Q: The target is uridine diphosphate glucose pyrophosphatase NUDT14, isoform X14, from Caniformia.

Target sequence: MERIEGAAVGRCAASPYLRPLTLHYRQNGAQKSWDFMKTHDSVAILMFNSSQQSLVLVKQFRPAVYVGEVERRFPGSLAAVDQDRPQELQVALPGSAGVTYELCAGLVDQPGLSLEEVACSEAWEECGYRLAPSDLRRVATYKGDRRPARRPRWGSG

Starting minibinder: MTLKEFLKKLKESDLPPNLEVDVDDSFSPEELDMILEIVLKMIKESPDPENLTIILGEFSSSSS

Predicted complex (target, then binder):
């Protein structure tokens, strides 16, 4: 079982994954600006084992899910986050509060790789399965909306 | 399910306009069942702010 100790929350000063930007533009003569978060596209892989008739899922600890559960059960636990140093959480939950079972997934952060190549790399790295790009079929695409950054989604199945 | 049943259920699910589902008759009934489950989950949950592509990978394990 996941053991979580010494959890503390602080400001995110710089991140290679979350990059806030502002678009400045004129619309019909009016100067406007719009904040947005630059992130990466992602791919998720439905890995189906046809001989077992089963779907492969990845068990992983998601820090954002864990923190969301803490805040949900103990409202106000993140109230002092704006301080210059990490603030230790006063209440600990078991690590299971942050554990999810999700599709194998990864960020599309390497120029020149196809989505299929990223998916194969993630399947090997996260699950130990060697898939070929020719064995993969794209099924669905959600086209994201570049909105200002939000906290990671709270709660999971 | 059959492809016809799949498409009917998608139409009934009130898909958001930014979700594109790309299936055809090359997918088996079992694959379509799994895909529908994932698509319905995506409708209920907020996606990430960038594009997310769902890819199906099928394999067979001789040890299973």
């Amino acid at each position: 079982m996941e053991r979580i100790e010494g959890a503390a929350v602080g400001r995110c000063a710089a991140s290679p994954y979350l990059r806030p930007l502002t678009l400045h533009y004129r619309q019909n003569g009016a100067q406007k600006s719009w904040d947005f978060m630059k992130t990466h596209d992602s791919v998720a892989i439905l890995m189906f084992n046809s001989s077992q008739q089963s779907l492969v899922l990845v068990k992983q600890f998601r820090p954002a899910v864990y923190v969301g559960e803490v805040e949900r059960r103990f409202p106000g636990s993140l109230a002092a986050v704006d301080q210059d140093r990490p603030q230790e959480l006063q209440v600990a939950l078991p690590g299971s509060a942050g554990v999810t079972y999700e599709l194998c997934a990864g960020l599309v952060d390497q120029p020149g790789l196809s989505l299929e190549e990223v998916a194969c790399s993630e399947a090997w790295e996260e699950c130990g399965y060697r898939l070929a790009p020719s064995d993969l079929r794209r099924v669905a695409t959600y086209k994201g909306d570049r909105r200002p950054a939000r906290r990671p989604r709270w709660g999971s199945g | 399910m059959t492809l016809k049943e799949f498409l009917k259920k998608l139409k009934e699910s009130d898909l958001p306009p930014n979700l594109e589902v790309d299936v055809d008759d090359s997918f088996s009934p079992e694959e379509l069942d799994m895909i529908l489950e994932i698509v319905l989950k995506m409708i209920k949950e907020s996606p990430d702010p960038e594009n997310l592509t769902i890819i199906l990978g099928e394999f067979s394990s001789s040890s299973s």

A: All structures and effects on binding here are computed predictions, not measurements.

Q: With asparagine 18 to leucine, leucine 19 to valine and isoleucine 35 to phenylalanine, does the binder hold more tightly or more loosely?

A: Far more loosely, by prediction, so the start remains the best design so far. Originally, Asn18 hydrogen-bonds to the target's Tyr142 and Lys143, Leu19 rests against Tyr142, and Ile35 against Val139. The variant has no reliable placement, leaving the cause unclear.

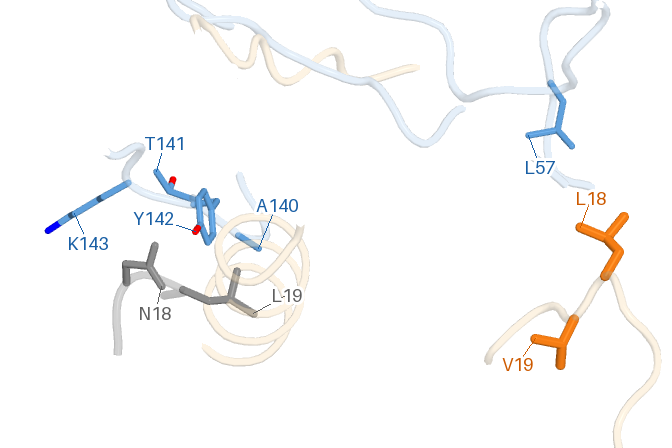
Asparagine 18 to leucine and leucine 19 to valine, overlaid on the earlier pose near Tyr142 and Lys143, with old side chains gray, new ones orange and target residues blue. Only one of the repeated predictions is pictured each time, with dashes for its possible hydrogen bonds; the text counts only contacts that most of the models share.

Q: Suppose serine 26 to glutamate and isoleucine 35 to lysine are introduced. What happens?

A: Predicted binding weakens greatly, and both are dropped. Ser26's backbone bond to the target's Arg137 and Ile35's contact with Val139 give way to an uncertain pose. Lysine's charge may suit that greasy spot poorly.

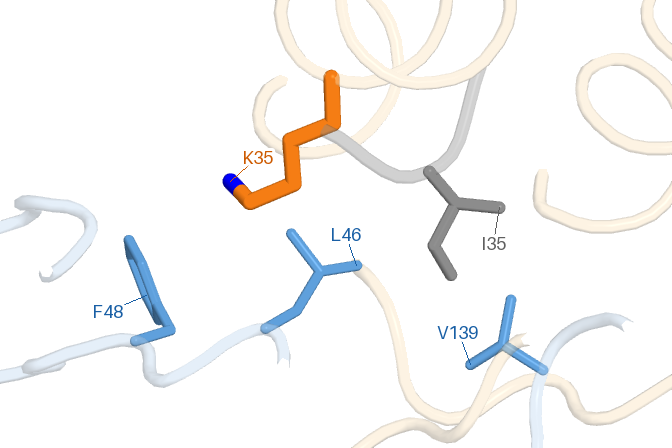
Isoleucine 35 to lysine, overlaid on the earlier pose near target Leu46, Phe48 and Val139.

Q: Does binding survive methionine 34 to valine and leucine 56 to phenylalanine?

A: Yes, it is predicted to improve, making this the best design so far. Val34 gives up methionine's contacts with the target's Phe48 and Leu55, but Phe56 reaches beyond Leu46 to Phe48 and Val139. The ring plausibly covers this hydrophobic patch better, though neither edit is isolated.

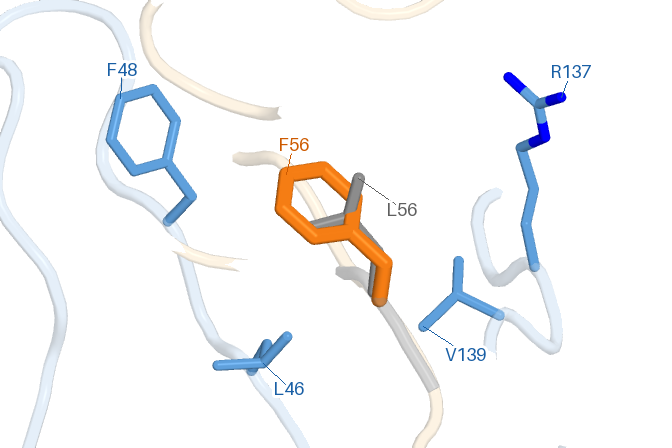
Leucine 56 to phenylalanine beside target Leu46, Phe48 and Val139.

Q: Would glutamate 45 to aspartate and phenylalanine 59 to leucine make it a poorer binder?

A: No, about as good in the prediction; neither is kept. Position 45 loses only a glancing contact with the target's Tyr142. Leu59 lets go of Val56 and Ser50 but retains Met47, Phe48, Asn49 and Tyr129, so the ring seems dispensable.

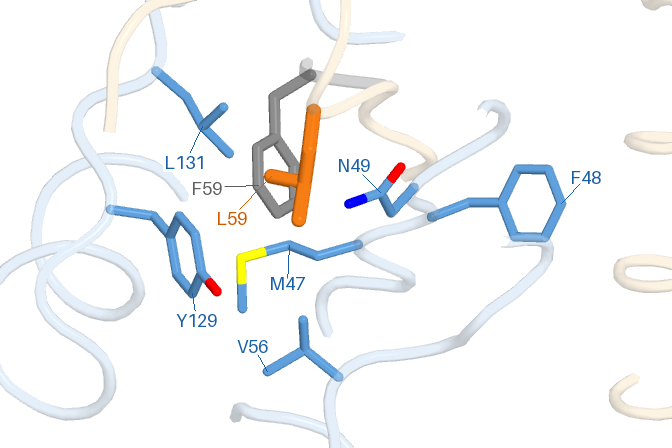
Phenylalanine 59 to leucine beside target Met47, Val56 and Tyr129.

Q: Is binding weaker or stronger with valine 21 to alanine, aspartate 24 to alanine and valine 39 to histidine?

A: Much weaker, the prediction says, so these are discarded. Ala24 cannot keep aspartate's salt bridge to the target's Arg137. Both valines originally skim Ala140; now the binder shifts, Ala21 grazes Ser54, and His39 meets Ala44, Glu102 and Leu103. The binder's Asn18 also loses its bonds to Lys143.

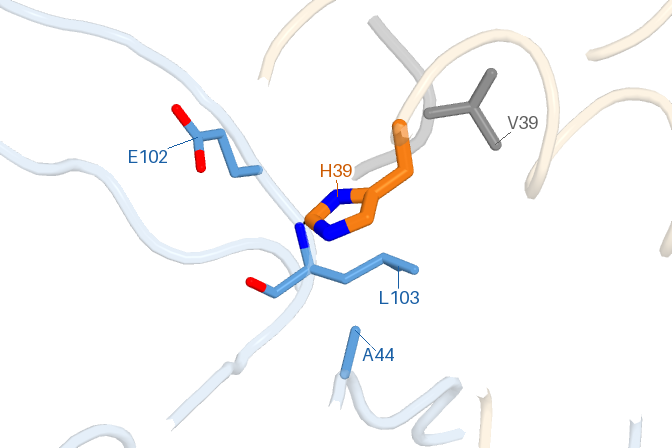
Valine 39 to histidine near target Ala44, Glu102 and Leu103, with the old binder overlaid on the new pose.

Q: Do leucine 52 to phenylalanine and glycine 57 to valine tighten or loosen the hold?

A: They are predicted to tighten it, and both join the best design so far. Position 52 trades the target's Ser42 and Val43 for contact with Tyr142. Val57 keeps glycine's backbone bonds and adds a side chain against Met47, Leu131, Asp135 and Leu136, plausibly filling an empty, largely hydrophobic space.

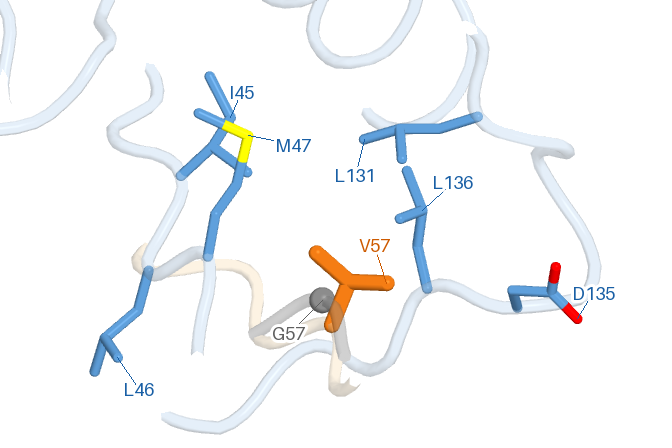
Glycine 57 to valine among target Met47, Leu131, Asp135 and Leu136.

Q: What happens with serine 26 to glycine and phenylalanine 59 to threonine?

A: Little change is predicted, and neither is adopted. Gly26 loses a hydrogen bond to the target's Arg137. Thr59 covers less surface but keeps its backbone bonds to Phe48 and Ser50, which may matter more.

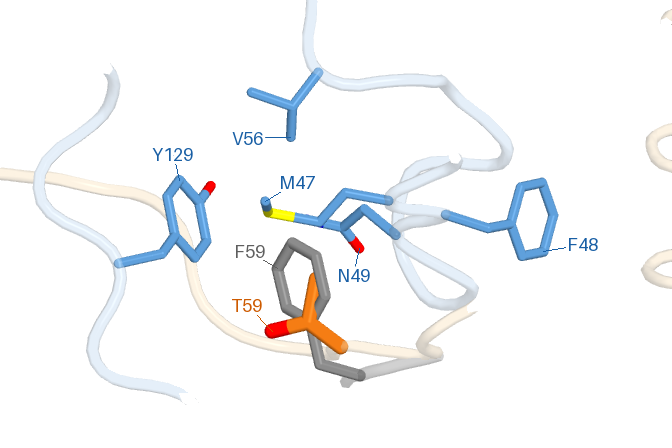
Phenylalanine 59 to threonine beside target Phe48, Asn49 and Tyr129.

Q: Does binding stay intact after asparagine 18 to isoleucine and valine 21 to tyrosine?

A: No, predicted binding falls sharply, and both are set aside. The binder's first strand slips. Ile18 pairs with the target's Thr141 instead of Lys143, and Tyr21 bonds to Val139, which valine only brushed. The binder's Glu20 and Asp22 lose those backbone partners.

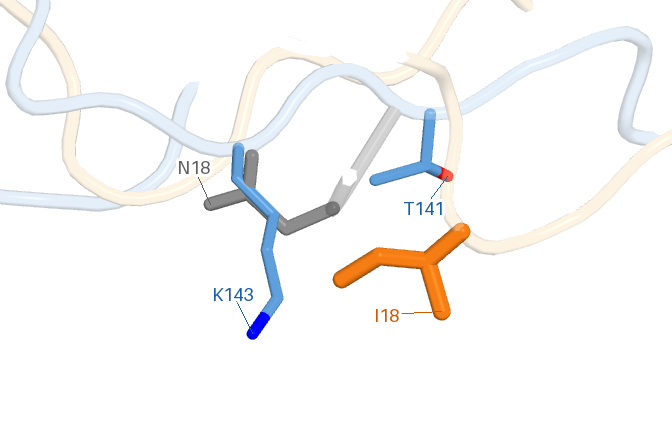
Asparagine 18 to isoleucine near target Thr141 and Lys143, with the old binder overlaid on the new pose.

Q: Is the binder poorer with phenylalanine 27 to leucine and isoleucine 55 to tryptophan?

A: Yes, far poorer by prediction; neither stays. Beforehand, Phe27 lies against the target's Arg137 and Val139, and Ile55 against Leu115 and Leu136. No dependable pose emerges afterward, but tryptophan may be too bulky there.

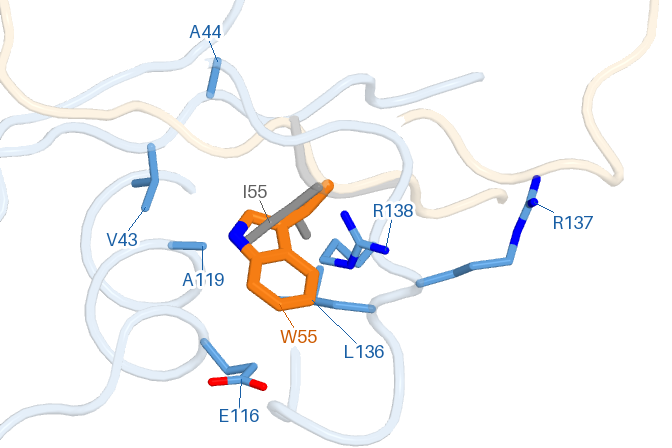
Isoleucine 55 to tryptophan near target Val43, Ala119 and Leu136.

Q: Would isoleucine 38 to valine and phenylalanine 59 to glutamate bind weaker or stronger?

A: Roughly equally in the prediction, so the best design so far stands. Val38 keeps the target's Leu46 but loses Leu55. Glu59 still meets Met47 and Tyr129 and hydrogen-bonds to Asn49, suggesting this position can accommodate a charge.

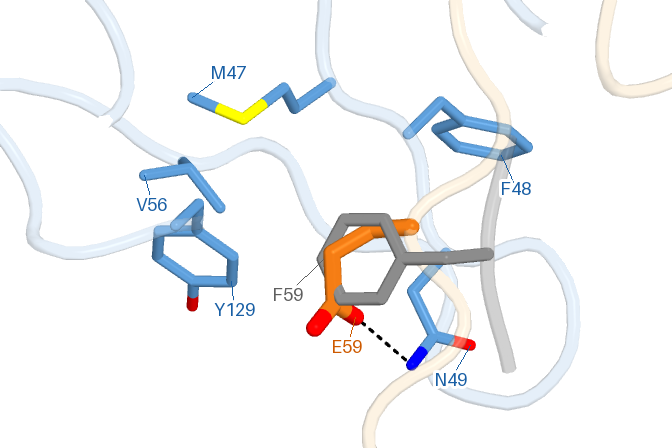
Phenylalanine 59 to glutamate beside target Met47, Asn49 and Tyr129.

Q: Is the hold tighter or looser with asparagine 18 to serine and leucine 19 to arginine?

A: Much looser, as modelled, and both are dropped. Ser18 loses the hydrogen bonds to the target's Lys143, while Arg19 leaves Tyr142 and merely grazes Thr141. This end of the strand apparently loses its anchor.

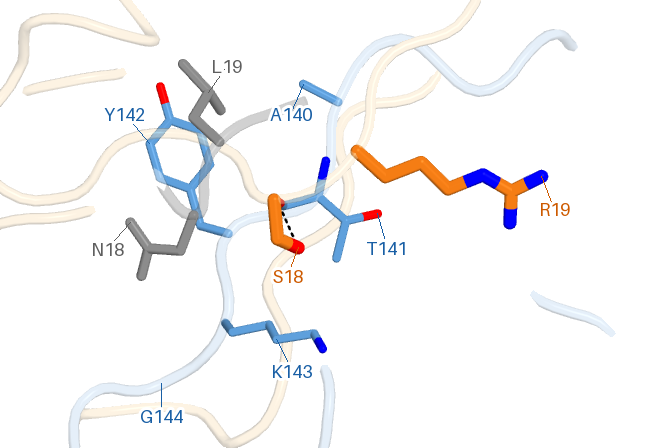
Asparagine 18 to serine and leucine 19 to arginine near target Thr141, Tyr142 and Lys143.

Q: Suppose threonine 53 to valine and valine 57 to isoleucine are introduced. What follows?

A: Predicted binding weakens, so neither is kept. Val53 retains threonine's contacts, including the target's Leu115 and Arg138, and Ile57 loses only Asp135. Elsewhere, Arg137 swaps its salt bridge from the binder's Asp24 to Glu31. These changes don't clearly explain the decline.

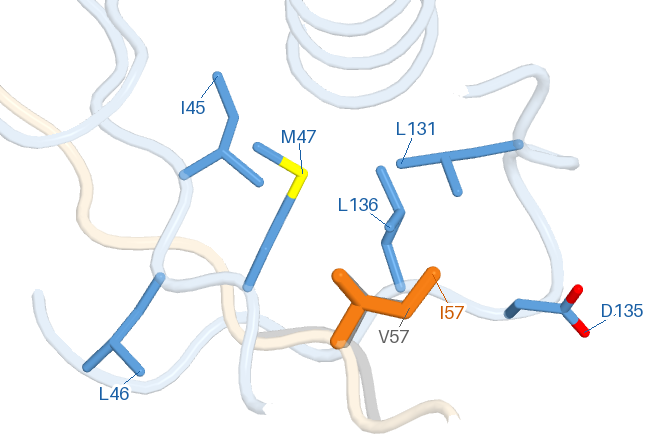
Valine 57 to isoleucine among target Met47, Leu131 and Asp135.

Q: Does binding survive isoleucine 55 to phenylalanine, phenylalanine 59 to leucine and serine 62 to lysine?

A: Yes, essentially unchanged by prediction; none is adopted. Phe55 adds the target's Val43, Glu116, Ala119 and Arg138 to its neighbours, and previously unengaged position 62 forms a salt bridge with Asp135. Leu59 again loses Val56. The added contacts bring no net gain.

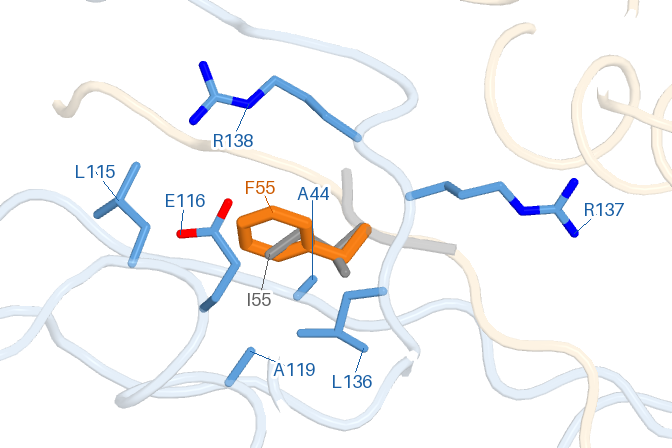
Isoleucine 55 to phenylalanine among target Leu115, Ala119 and Leu136.

Q: Would glutamate 58 to aspartate, phenylalanine 59 to leucine and serine 61 to lysine make a poorer binder?

A: No, a better one in the prediction, and it becomes the best design so far. Asp58 adds a hydrogen bond to the backbone of the target's Ser50, Leu59 keeps most of phenylalanine's neighbours, and Lys61 loses serine's bond to Ser51. The binder's Ser60 also bonds to Ser50, so this polar network may help.

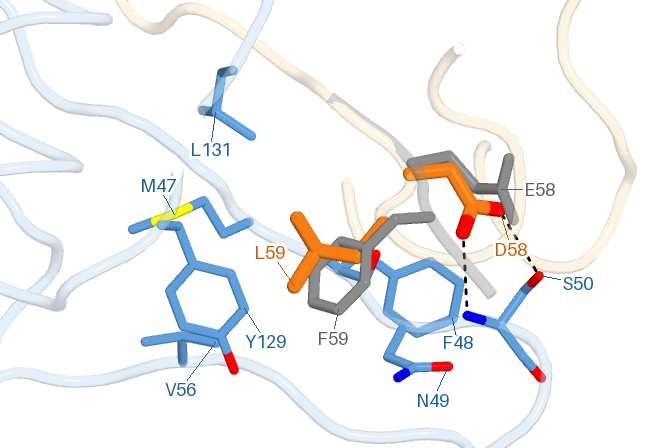
Glutamate 58 to aspartate and phenylalanine 59 to leucine near target Met47, Ser50 and Tyr129.

Q: Is binding weaker or stronger with threonine 53 to serine and leucine 59 to arginine?

A: Weaker, by prediction, so both are discarded. Ser53 keeps its backbone bonds but loses the target's Leu115, Arg138 and Thr141, while Arg59 loses Met47 and Asn49. Given position 59's earlier tolerance, threonine's missing methyl group is a reasonable suspect.

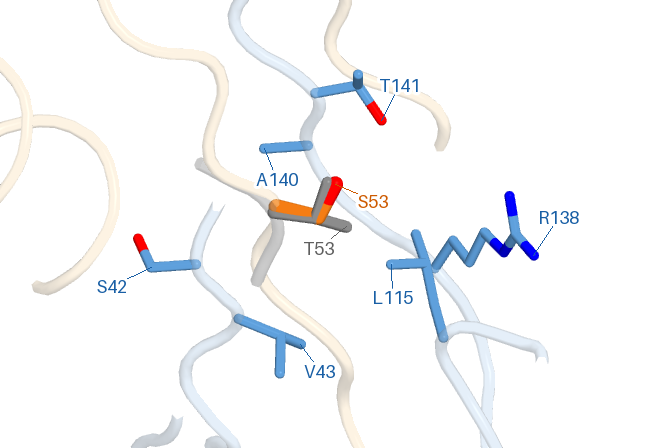
Threonine 53 to serine near target Leu115, Arg138 and Thr141.

Q: Do phenylalanine 27 to leucine and glutamate 30 to methionine tighten or loosen binding?

A: Neither, as modelled, and they are not kept. Leu27 retains the target's Arg137 but loses Val139, while Met30 extends beyond Phe48 to Ser50 and Gln53. Leucine's tolerance here points toward tryptophan in the earlier step that combined them.

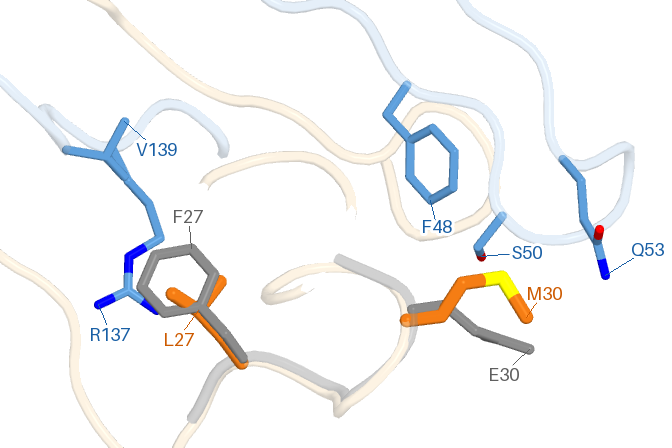
Phenylalanine 27 to leucine and glutamate 30 to methionine near target Phe48, Gln53 and Arg137.

Q: What happens with phenylalanine 52 to leucine and phenylalanine 56 to arginine?

A: Binding is predicted to weaken; neither stays. Leu52 exchanges the target's Ala44 for Val43. Arg56 loses Phe48 and brings a charge against Leu46 and Val139, probably a poor match.

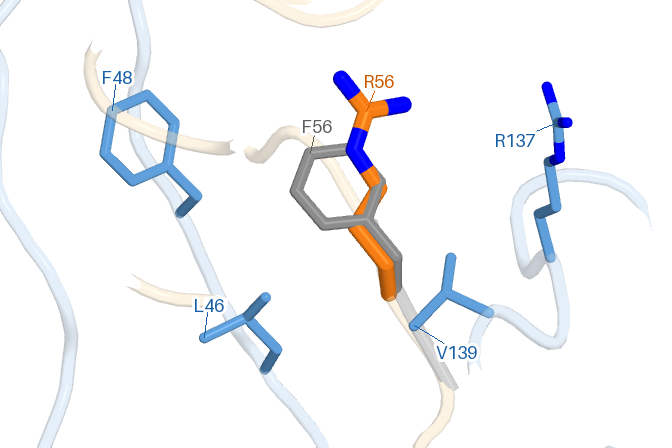
Phenylalanine 56 to arginine beside target Leu46, Phe48 and Val139.

Q: Does binding survive phenylalanine 52 to valine and isoleucine 55 to leucine?

A: Yes, predicted binding is about equal, so the best design so far stands. Val52 loses the target's Ser42 and Ala44, and Leu55 trades Leu115 and Ala119 for Glu116 and Arg138. Both keep their backbone bonds, which perhaps explains the tolerance.

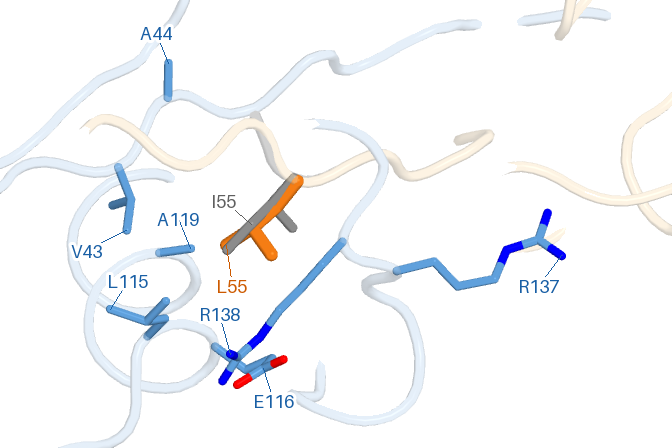
Isoleucine 55 to leucine among target Val43, Glu116 and Arg138.

Q: Which design is best overall?

A: The one carrying Val34, Phe52, Phe56, Val57, Asp58, Leu59 and Lys61, predicted to bind far better than the start.

Final sequence: MTLKEFLKKLKESDLPPNLEVDVDDSFSPEELDVILEIVLKMIKESPDPENFTIIFVDLSKSSS

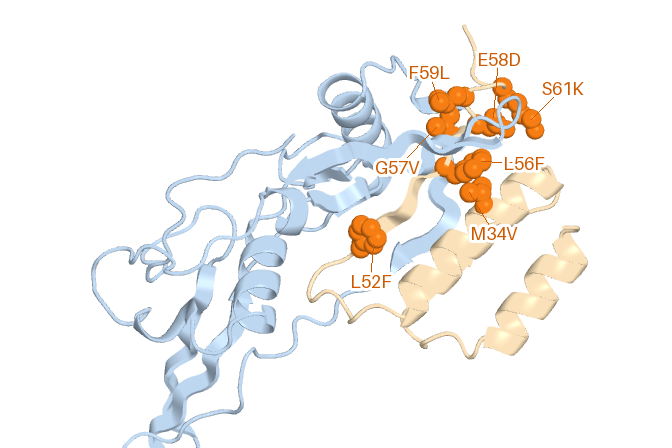
The final complex, with the target pale blue, the binder pale orange and changed side chains as orange spheres.

Q: What does this target want from a binder?

A: The predictions favor backbone pairing: binder residues 51 to 59 run between the target's Ser42 to Phe48 and Arg137 to Tyr142 strands, while residues 18 to 22 pair along Val139 to Lys143.

On the binder, they favor phenylalanine at 56 for the hydrophobic patch, valine at 57, threonine at 53, a hydrophobic side chain smaller than tryptophan at 55, and aspartate at 58 for the target's Ser50. Positions 52 and 59 appear more forgiving.

Replacing the binder's Asn18, Leu19 or Ile35 always accompanies a large predicted loss, so those edits look best avoided, as do positive charges at 35 and 56. Since edits always come in groups, these preferences remain inferences.